Changes to a nanobody against a NIPSNAP domain protein

The target is a NIPSNAP domain-containing protein from Microbacteriaceae, possibly a single domain of it.

Target sequence: MSDAGETRTIQLRRYELMDGVLDDFLAWFPARIVPAREAHGFRIEFAYADREVNEFVWAVSTAGDADAFAEVERAYLASPERDAAFAGEPQRVAVQHVRLVERIV

Starting nanobody: QVQLVESGGGLVQPGGSLRLSCVASGFTSSTLILINMGWFRQAPGKEREGLSLIDVDNGGGTSYSDSVKGRFTISRDNAKNTVYLQMNSLKPEDTAVYYCVANVADGVYEDNYWGQGTQVTVSS

Predicted complex (target, then binder):
Amino acid sequence: MSDAGETRTIQLRRYELMDGVLDDFLAWFPARIVPAREAHGFRIEFAYADREVNEFVWAVSTAGDADAFAEVERAYLASPERDAAFAGEPQRVAVQHVRLVERIV
Amino acid sequence: QVQLVESGGGLVQPGGSLRLSCVASGFTSSTLILINMGWFRQAPGKEREGLSLIDVDNGGGTSYSDSVKGRFTISRDNAKNTVYLQMNSLKPEDTAVYYCVANVADGVYEDNYWGQGTQVTVSS
Repeated sequence: MSDAGETRTIQLRRYELMDGVLDDFLAWFPARIVPAREAHGFRIEFAYADREVNEFVWAVSTAGDADAFAEVERAYLASPERDAAFAGEPQRVAVQHVRLVERIV
Repeated sequence: QVQLVESGGGLVQPGGSLRLSCVASGFTSSTLILINMGWFRQAPGKEREGLSLIDVDNGGGTSYSDSVKGRFTISRDNAKNTVYLQMNSLKPEDTAVYYCVANVADGVYEDNYWGQGTQVTVSS
């Protein structure tokens, strides 16, 4: 049961992928990215592939406000865990939109 | 404000080569970080096609669409915030407007910026 007073900050990430990489992305993402994010205190809110338009939409959150989120994100982006997750991987994300969002339900 | 300027397009015969350049500028705030760059193209009546991407922050990967793999090479000059697309063995189906794209982070937000495009025409 979550604390009714707990604040979380949620970041929505929407990706258009390069052609032909979706299956490799979907194998790589849960194997490498999810554990790396979770090791840094992120919660994966959802992660969905839209095969019809070759897009991937997912969201992560941390406890606290946007400033707290930004500090966790900064540490993760510079981390050896993230570097290891991307080691030897081609760049698959062609267009991305990354925004903080508000939970409604 | 971030701006991208492409150059190097033009008319070339089939089998020829061109080299496109894209310069990213306008990083006036220390919170703006260039994350990656790449090239797309769009021919009349067709959807935009991603061609090649390159990470700018580390030894991260490049990528190529199957339509250009082996013929096109992406590279960059970190000192100039410049990316290049070397296009060899050009074919009439490579005729398109070529766009440079950059992903730029500003704090917890990320967005893509696009250049104005440069025309490449492959015809005899």

The site centres on the target strand from A94 to L100 and the preceding loop around Q91. Target Q11, R13, E16 and M18 lie alongside, as does a helix carrying F69, A70, E73 and L77. Numbering is sequential along each chain and follows no antibody scheme. All structures and outcomes here are computed predictions, and none has been measured.

The first step is N112D in CDR3, where the asparagine rests against target V95 and hydrogen bonds to the backbone of Q96. The modelled interaction gets far weaker, with no reliable placement of the nanobody. Aspartate has nearly the same shape but cannot donate a side-chain hydrogen bond, which probably explains the loss.

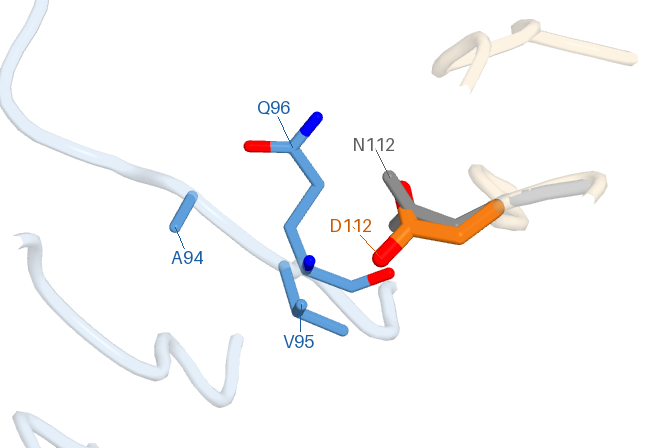
N112D overlaid on the parent pose near target A94, V95 and Q96, with the old side chain gray, the new one orange and target residues blue. Here and below, any dashes link polar atoms that lie close in one sampled model; some don't hold up in repeat predictions, and the text doesn't count them.

Next comes N103R+Y109F, also in CDR3. Binder N103 hydrogen bonds to target Q96, and Y109 lies against target R99 and L100. The pair is predicted to bind much worse and has no dependable pose. Arginine may be too large here, but neither change is isolated.

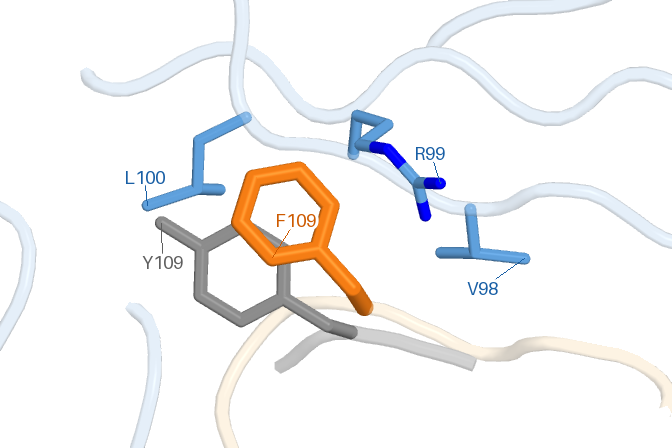
Y109F overlaid on the parent pose beside target V98, R99 and L100.

E110M replaces a CDR3 glutamate that forms a salt bridge with target R13 and pairs backbones with V98, while sitting near the target's negative E73. It is predicted to strengthen binding, and this variant becomes the parent sequence. Methionine keeps the backbone bond and packs against target Q96 and V98. Less repulsion and more packing seem to outweigh the lost salt bridge.

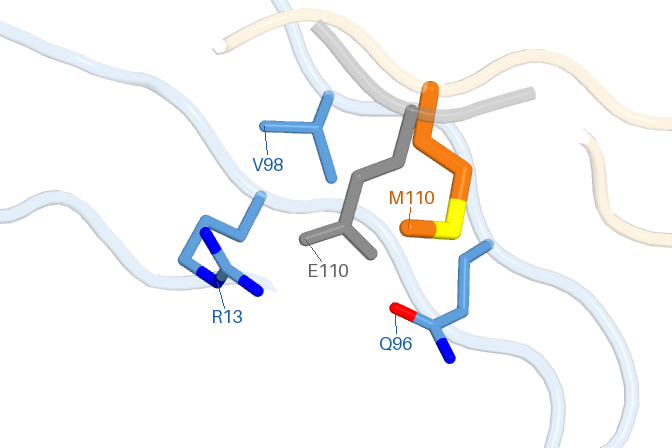
E110M with target R13, Q96 and V98.

N36A shortens a CDR1 side chain that only grazes target Q91 and V93. The modelled interaction gets weaker. Alanine just reaches Q91, and binder F40 and R48 no longer pack against target E16, though these small differences do not clearly explain the result.

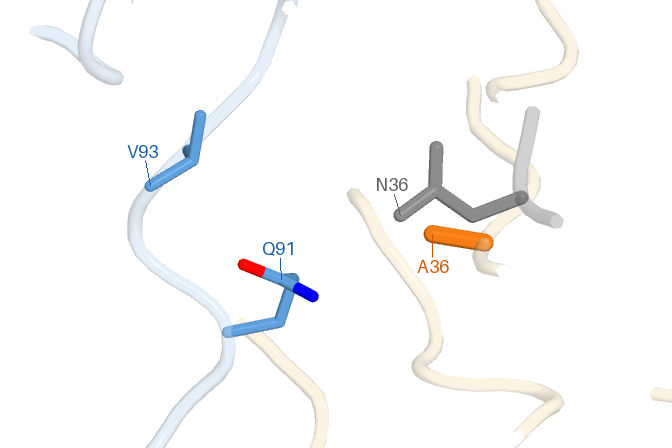
N36A with target Q91 and V93.

N36F+D111R puts a ring at that lightly engaged position and reverses the charge of CDR3's D111, which forms a salt bridge with target R99. Predicted binding is far worse, and no pose is convincing. Arginine facing arginine is a plausible cause, although the phenylalanine could also crowd the target loop.

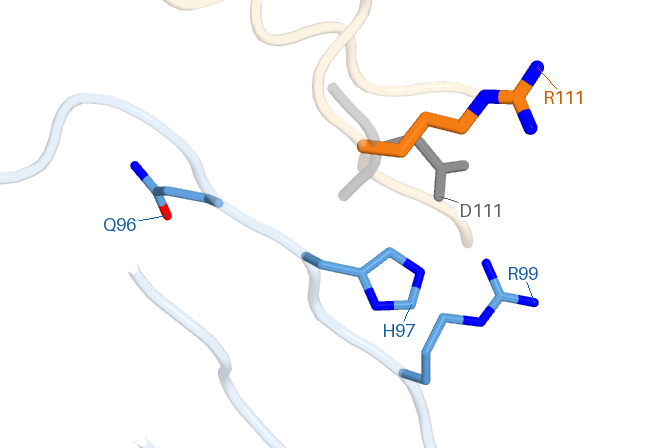
D111R overlaid on the parent pose near target Q96, H97 and R99.

The next step is L53I+D55E+Y109L+D111R. In CDR2, L53 nestles against target M18, Q91 and A94, while D55 skims Q91. Binder Y109 and D111 both meet target R99. Together the changes are predicted to weaken binding greatly. The complex is too uncertain to read, and the charge reversal is only one of the suspects.

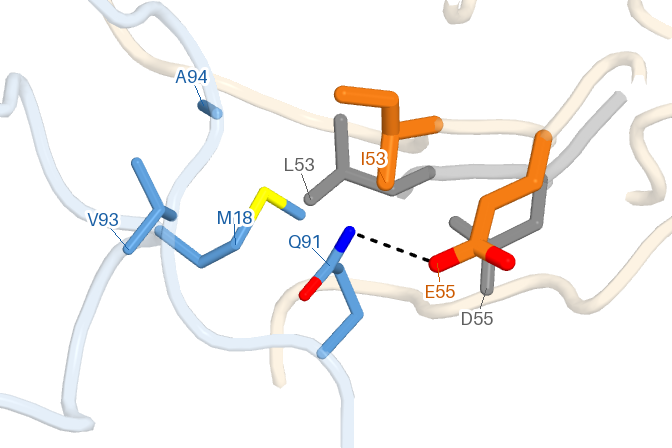
L53I and D55E with target M18, Q91, V93 and A94.

N36Q+D111Q places glutamine both at the light contact with target Q91 and at the salt bridge to target R99. The modelled interaction gets much weaker and loses its defined pose. Simply removing the negative charge may be costly, though N36Q could contribute.

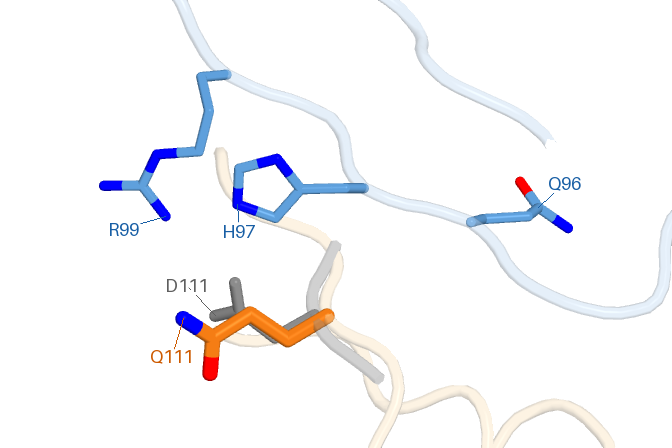
D111Q overlaid on the parent pose near target Q96, H97 and R99.

N36V+G61A changes the asparagine beside target Q91 and V93, along with a CDR2 glycine that has no consistent contact. This variant is predicted to bind better, so both changes join E110M in the parent sequence. Valine packs against target Q91, alanine brushes target E89, P90 and Q91, and binder N58 gains a hydrogen bond to target R82. A closer fit to the loop is the likely benefit, from either change or both.

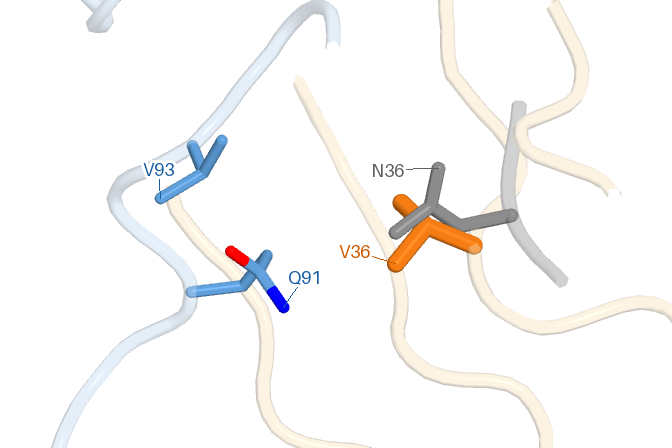
N36V with target Q91 and V93.

L53G+D55T+N58W+D111S removes the leucine lying on target M18, Q91 and A94. It also replaces binder D55, N58 and D111, which now hydrogen bond to target Q91, R82 and H97 respectively. Predicted binding weakens sharply, with no trustworthy pose. Glycine probably leaves a cavity, but too much changes at once to assign the blame.

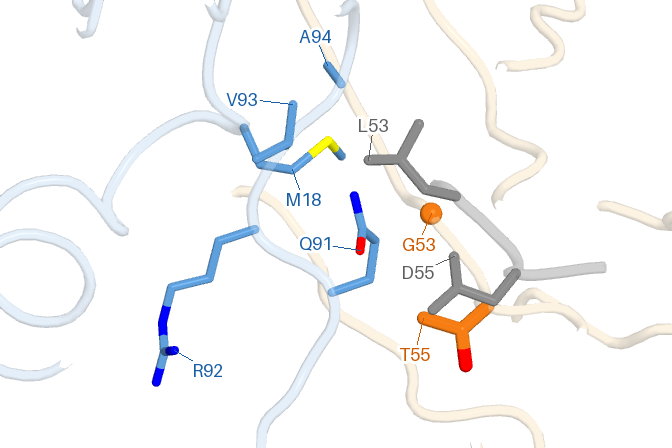
L53G and D55T with target M18 and Q91 through A94.

D111N alone swaps the aspartate bonded to target H97 for its neutral amide. The variant is predicted to bind worse. Asparagine holds no steady contact, and new packing elsewhere, on target F86 and P90, does not compensate. Since the shape hardly changes, the carboxylate itself appears to matter.

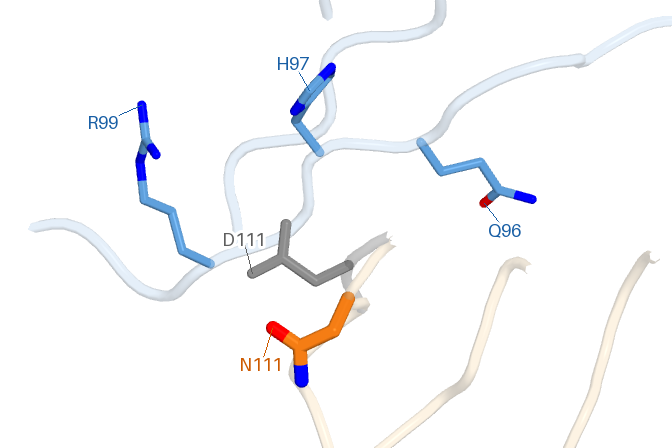
D111N with target Q96, H97 and R99.

D55T+Y109D alters the aspartate bonded to target Q91 and the tyrosine covering target R99 and L100. The modelled interaction is about as strong as before, and the parent sequence stays. Threonine packs against Q91, while the new aspartate touches R99 and hydrogen bonds to the L100 backbone. Both positions look tolerant, unless opposing effects cancel.

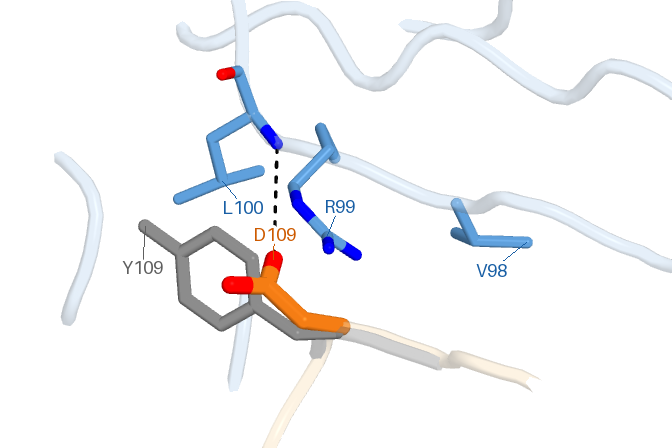
Y109D with target V98, R99 and L100.

A61I enlarges the alanine at the edge of target E89, P90 and Q91. It is predicted to weaken binding greatly. Isoleucine still only grazes the loop, and the nanobody shifts, losing the contacts of its V36, N58 and N103 with target Q91, R82 and A94 respectively. There seems to be too little room for it in the parent pose.

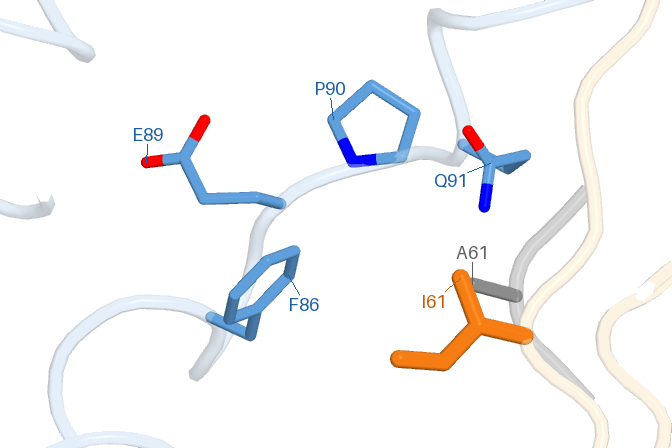
A61I with target F86, E89, P90 and Q91.

M110N+D111S shortens the methionine lying on target Q96 and V98 and the aspartate bonded to target H97. The modelled interaction gets far weaker, and its geometry is uncertain. Lost packing and the missing carboxylate could each loosen CDR3 from the strand.

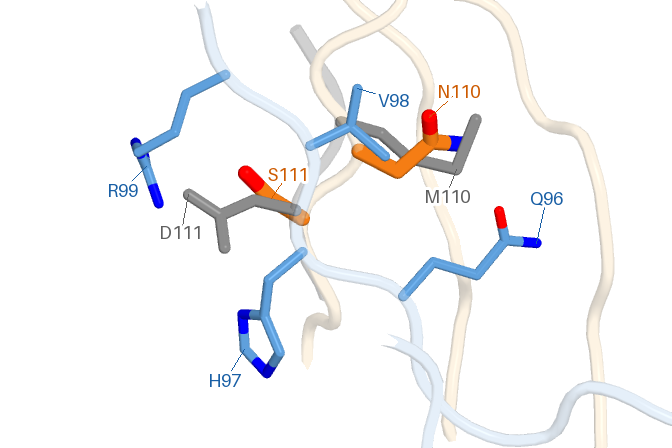
M110N and D111S overlaid on the parent pose along target Q96 through R99.

In N58Y+V108F, the outgoing asparagine bonds to target R82. The CDR3 valine sits among target F69, A70 and L100, with its backbone bonded to target Q11. This pair is predicted to bind far worse, without a credible pose. Phenylalanine may overfill the hydrophobic patch, though the tyrosine's effect cannot be separated.

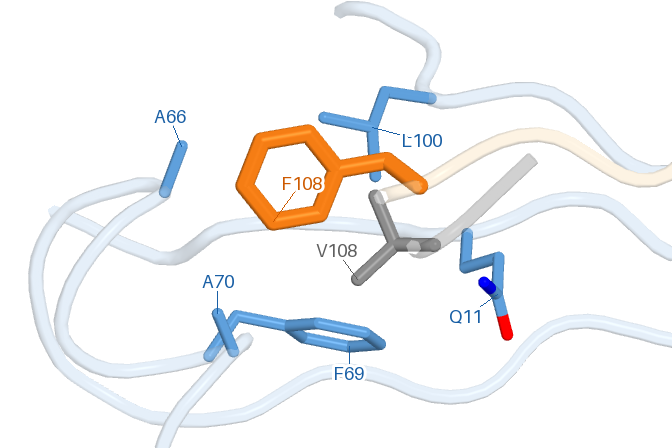
V108F with target Q11, A66, F69, A70 and L100.

L53E exchanges the leucine against target M18, Q91 and A94 for an acid. Predicted binding is much weaker, and the nanobody has no settled position. The probable cost is burying a charge against a largely nonpolar surface.

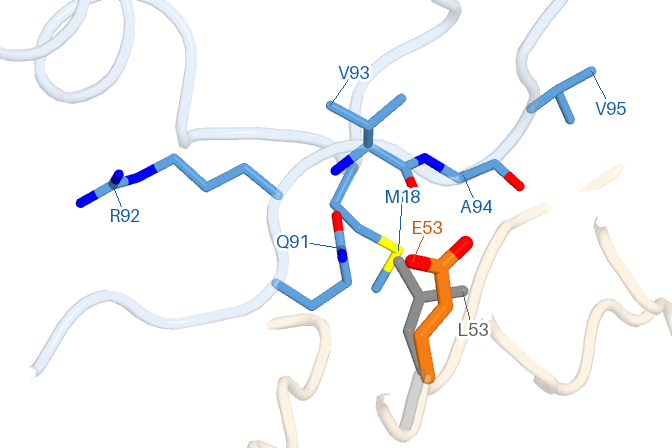
L53E overlaid on the parent pose near target M18 and Q91 through V95.

D111T puts a branched, neutral residue in place of the aspartate bonded to target H97. The modelled interaction gets far weaker, leaving no reliable contacts to inspect. As with asparagine the charge is gone, and branching close to the backbone may add a further penalty.

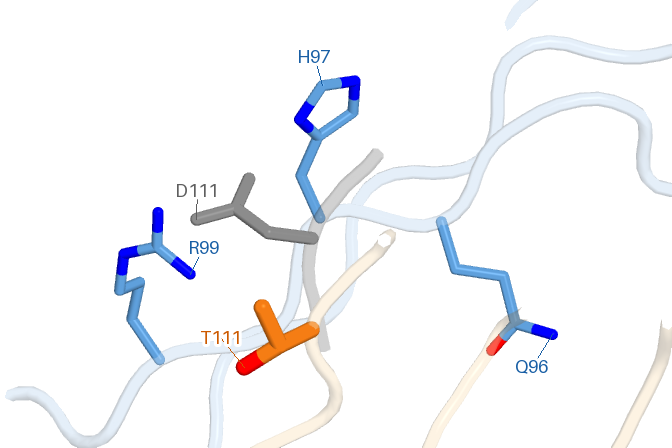
D111T with target Q96, H97 and R99.

A105R+G107L+Y109R+M110Q rewrites much of CDR3. Binder A105 and G107 have no steady contacts, Y109 lies on target R99 and L100, and M110 lies on target Q96 and V98. The set is predicted to strengthen binding, and all four changes enter the parent sequence. Glutamine hydrogen bonds to target R13 and Q96, keeps the V98 contacts and adds a backbone bond to R99. Binder R105 packs against target L77, L107 skims target E73, and R109 leans on target R99 despite their like charges. Glutamine plausibly helps by reaching R13 without bringing a negative charge near E73, but its share is not isolated.

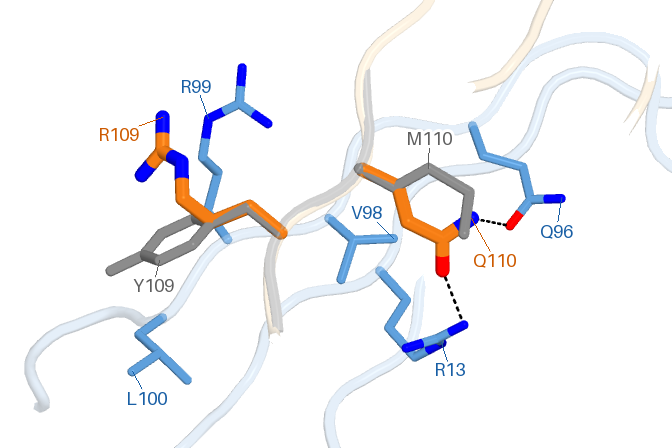
M110Q and Y109R with target R13, Q96, V98, R99 and L100.

A61M lengthens the alanine that now rests on target P90. The variant is predicted to bind much worse and cannot be placed with confidence. Taken with isoleucine, this suggests that even a flexible large side chain does not fit.

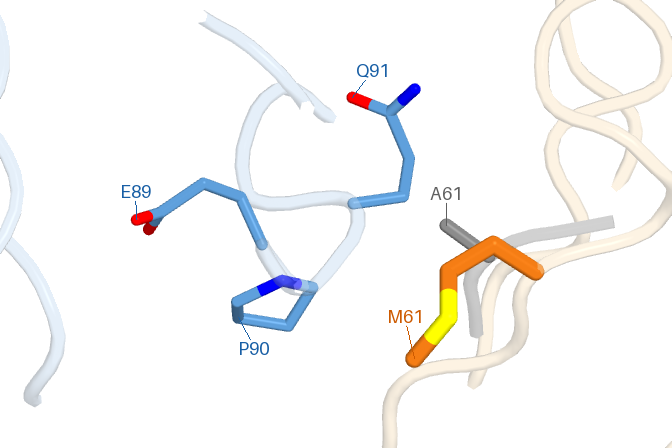
A61M overlaid on the parent pose beside target E89, P90 and Q91.

N112H substitutes a ring for the amide that touches target V95 and bonds to the Q96 backbone. The modelled interaction gets far weaker, with no clear pose. Histidine can donate a hydrogen bond, but probably not with the geometry that asparagine offers.

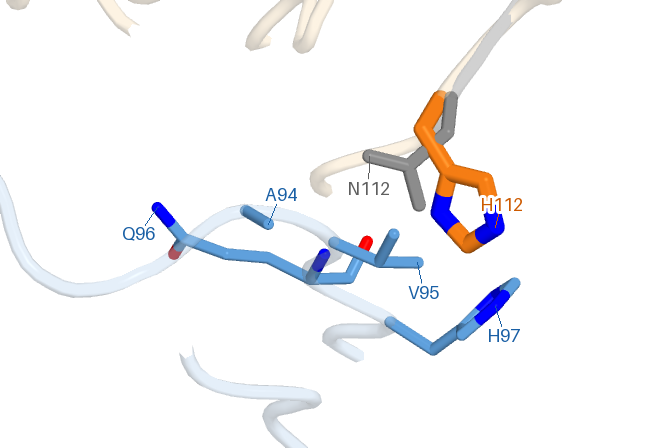
N112H overlaid on the parent pose along target A94 through H97.

The best design is N36V+G61A+A105R+G107L+Y109R+E110Q relative to the start. It is predicted to bind far better than the starting nanobody, with a confidently modelled interface.

Final sequence: QVQLVESGGGLVQPGGSLRLSCVASGFTSSTLILIVMGWFRQAPGKEREGLSLIDVDNGGATSYSDSVKGRFTISRDNAKNTVYLQMNSLKPEDTAVYYCVANVRDLVRQDNYWGQGTQVTVSS

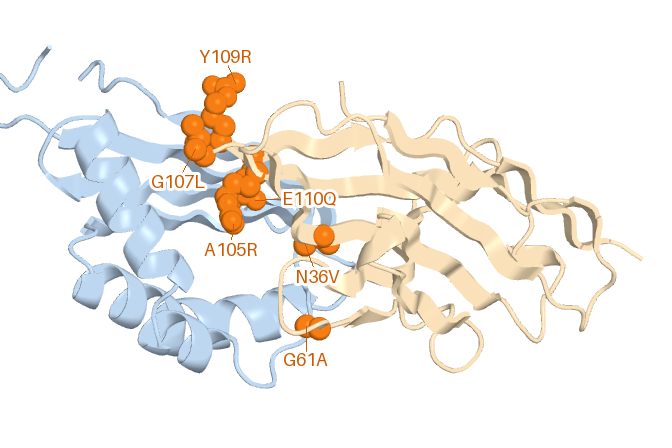
The final complex, with the target pale blue, the binder pale orange and side chains that differ from the start as orange spheres.

The predictions favor a binder whose CDR3 follows the target strand from V95 to L100. They prefer asparagine at binder position 112 for the target Q96 backbone, and aspartate at 111, which ends in a salt bridge with target R99. Position 110 does best with a long, uncharged side chain, either methionine or, alongside the other CDR3 changes, glutamine. Binder V108 covers target F69, A70 and L100, and N103 meets target Q96, although both were changed only in combination. The unchanged framework residues F40, R48 and W114 contact target A94, E16 and V95 respectively.

Around target M18 and the Q91 loop, the predictions favor modest nonpolar side chains: leucine at binder position 53, and valine at 36 paired with alanine at 61. Positions 55 and 109 appear more forgiving. The changes to avoid are an acid at 53, bulk at 61, loss of the carboxylate at 111 and replacement of the amide at 112.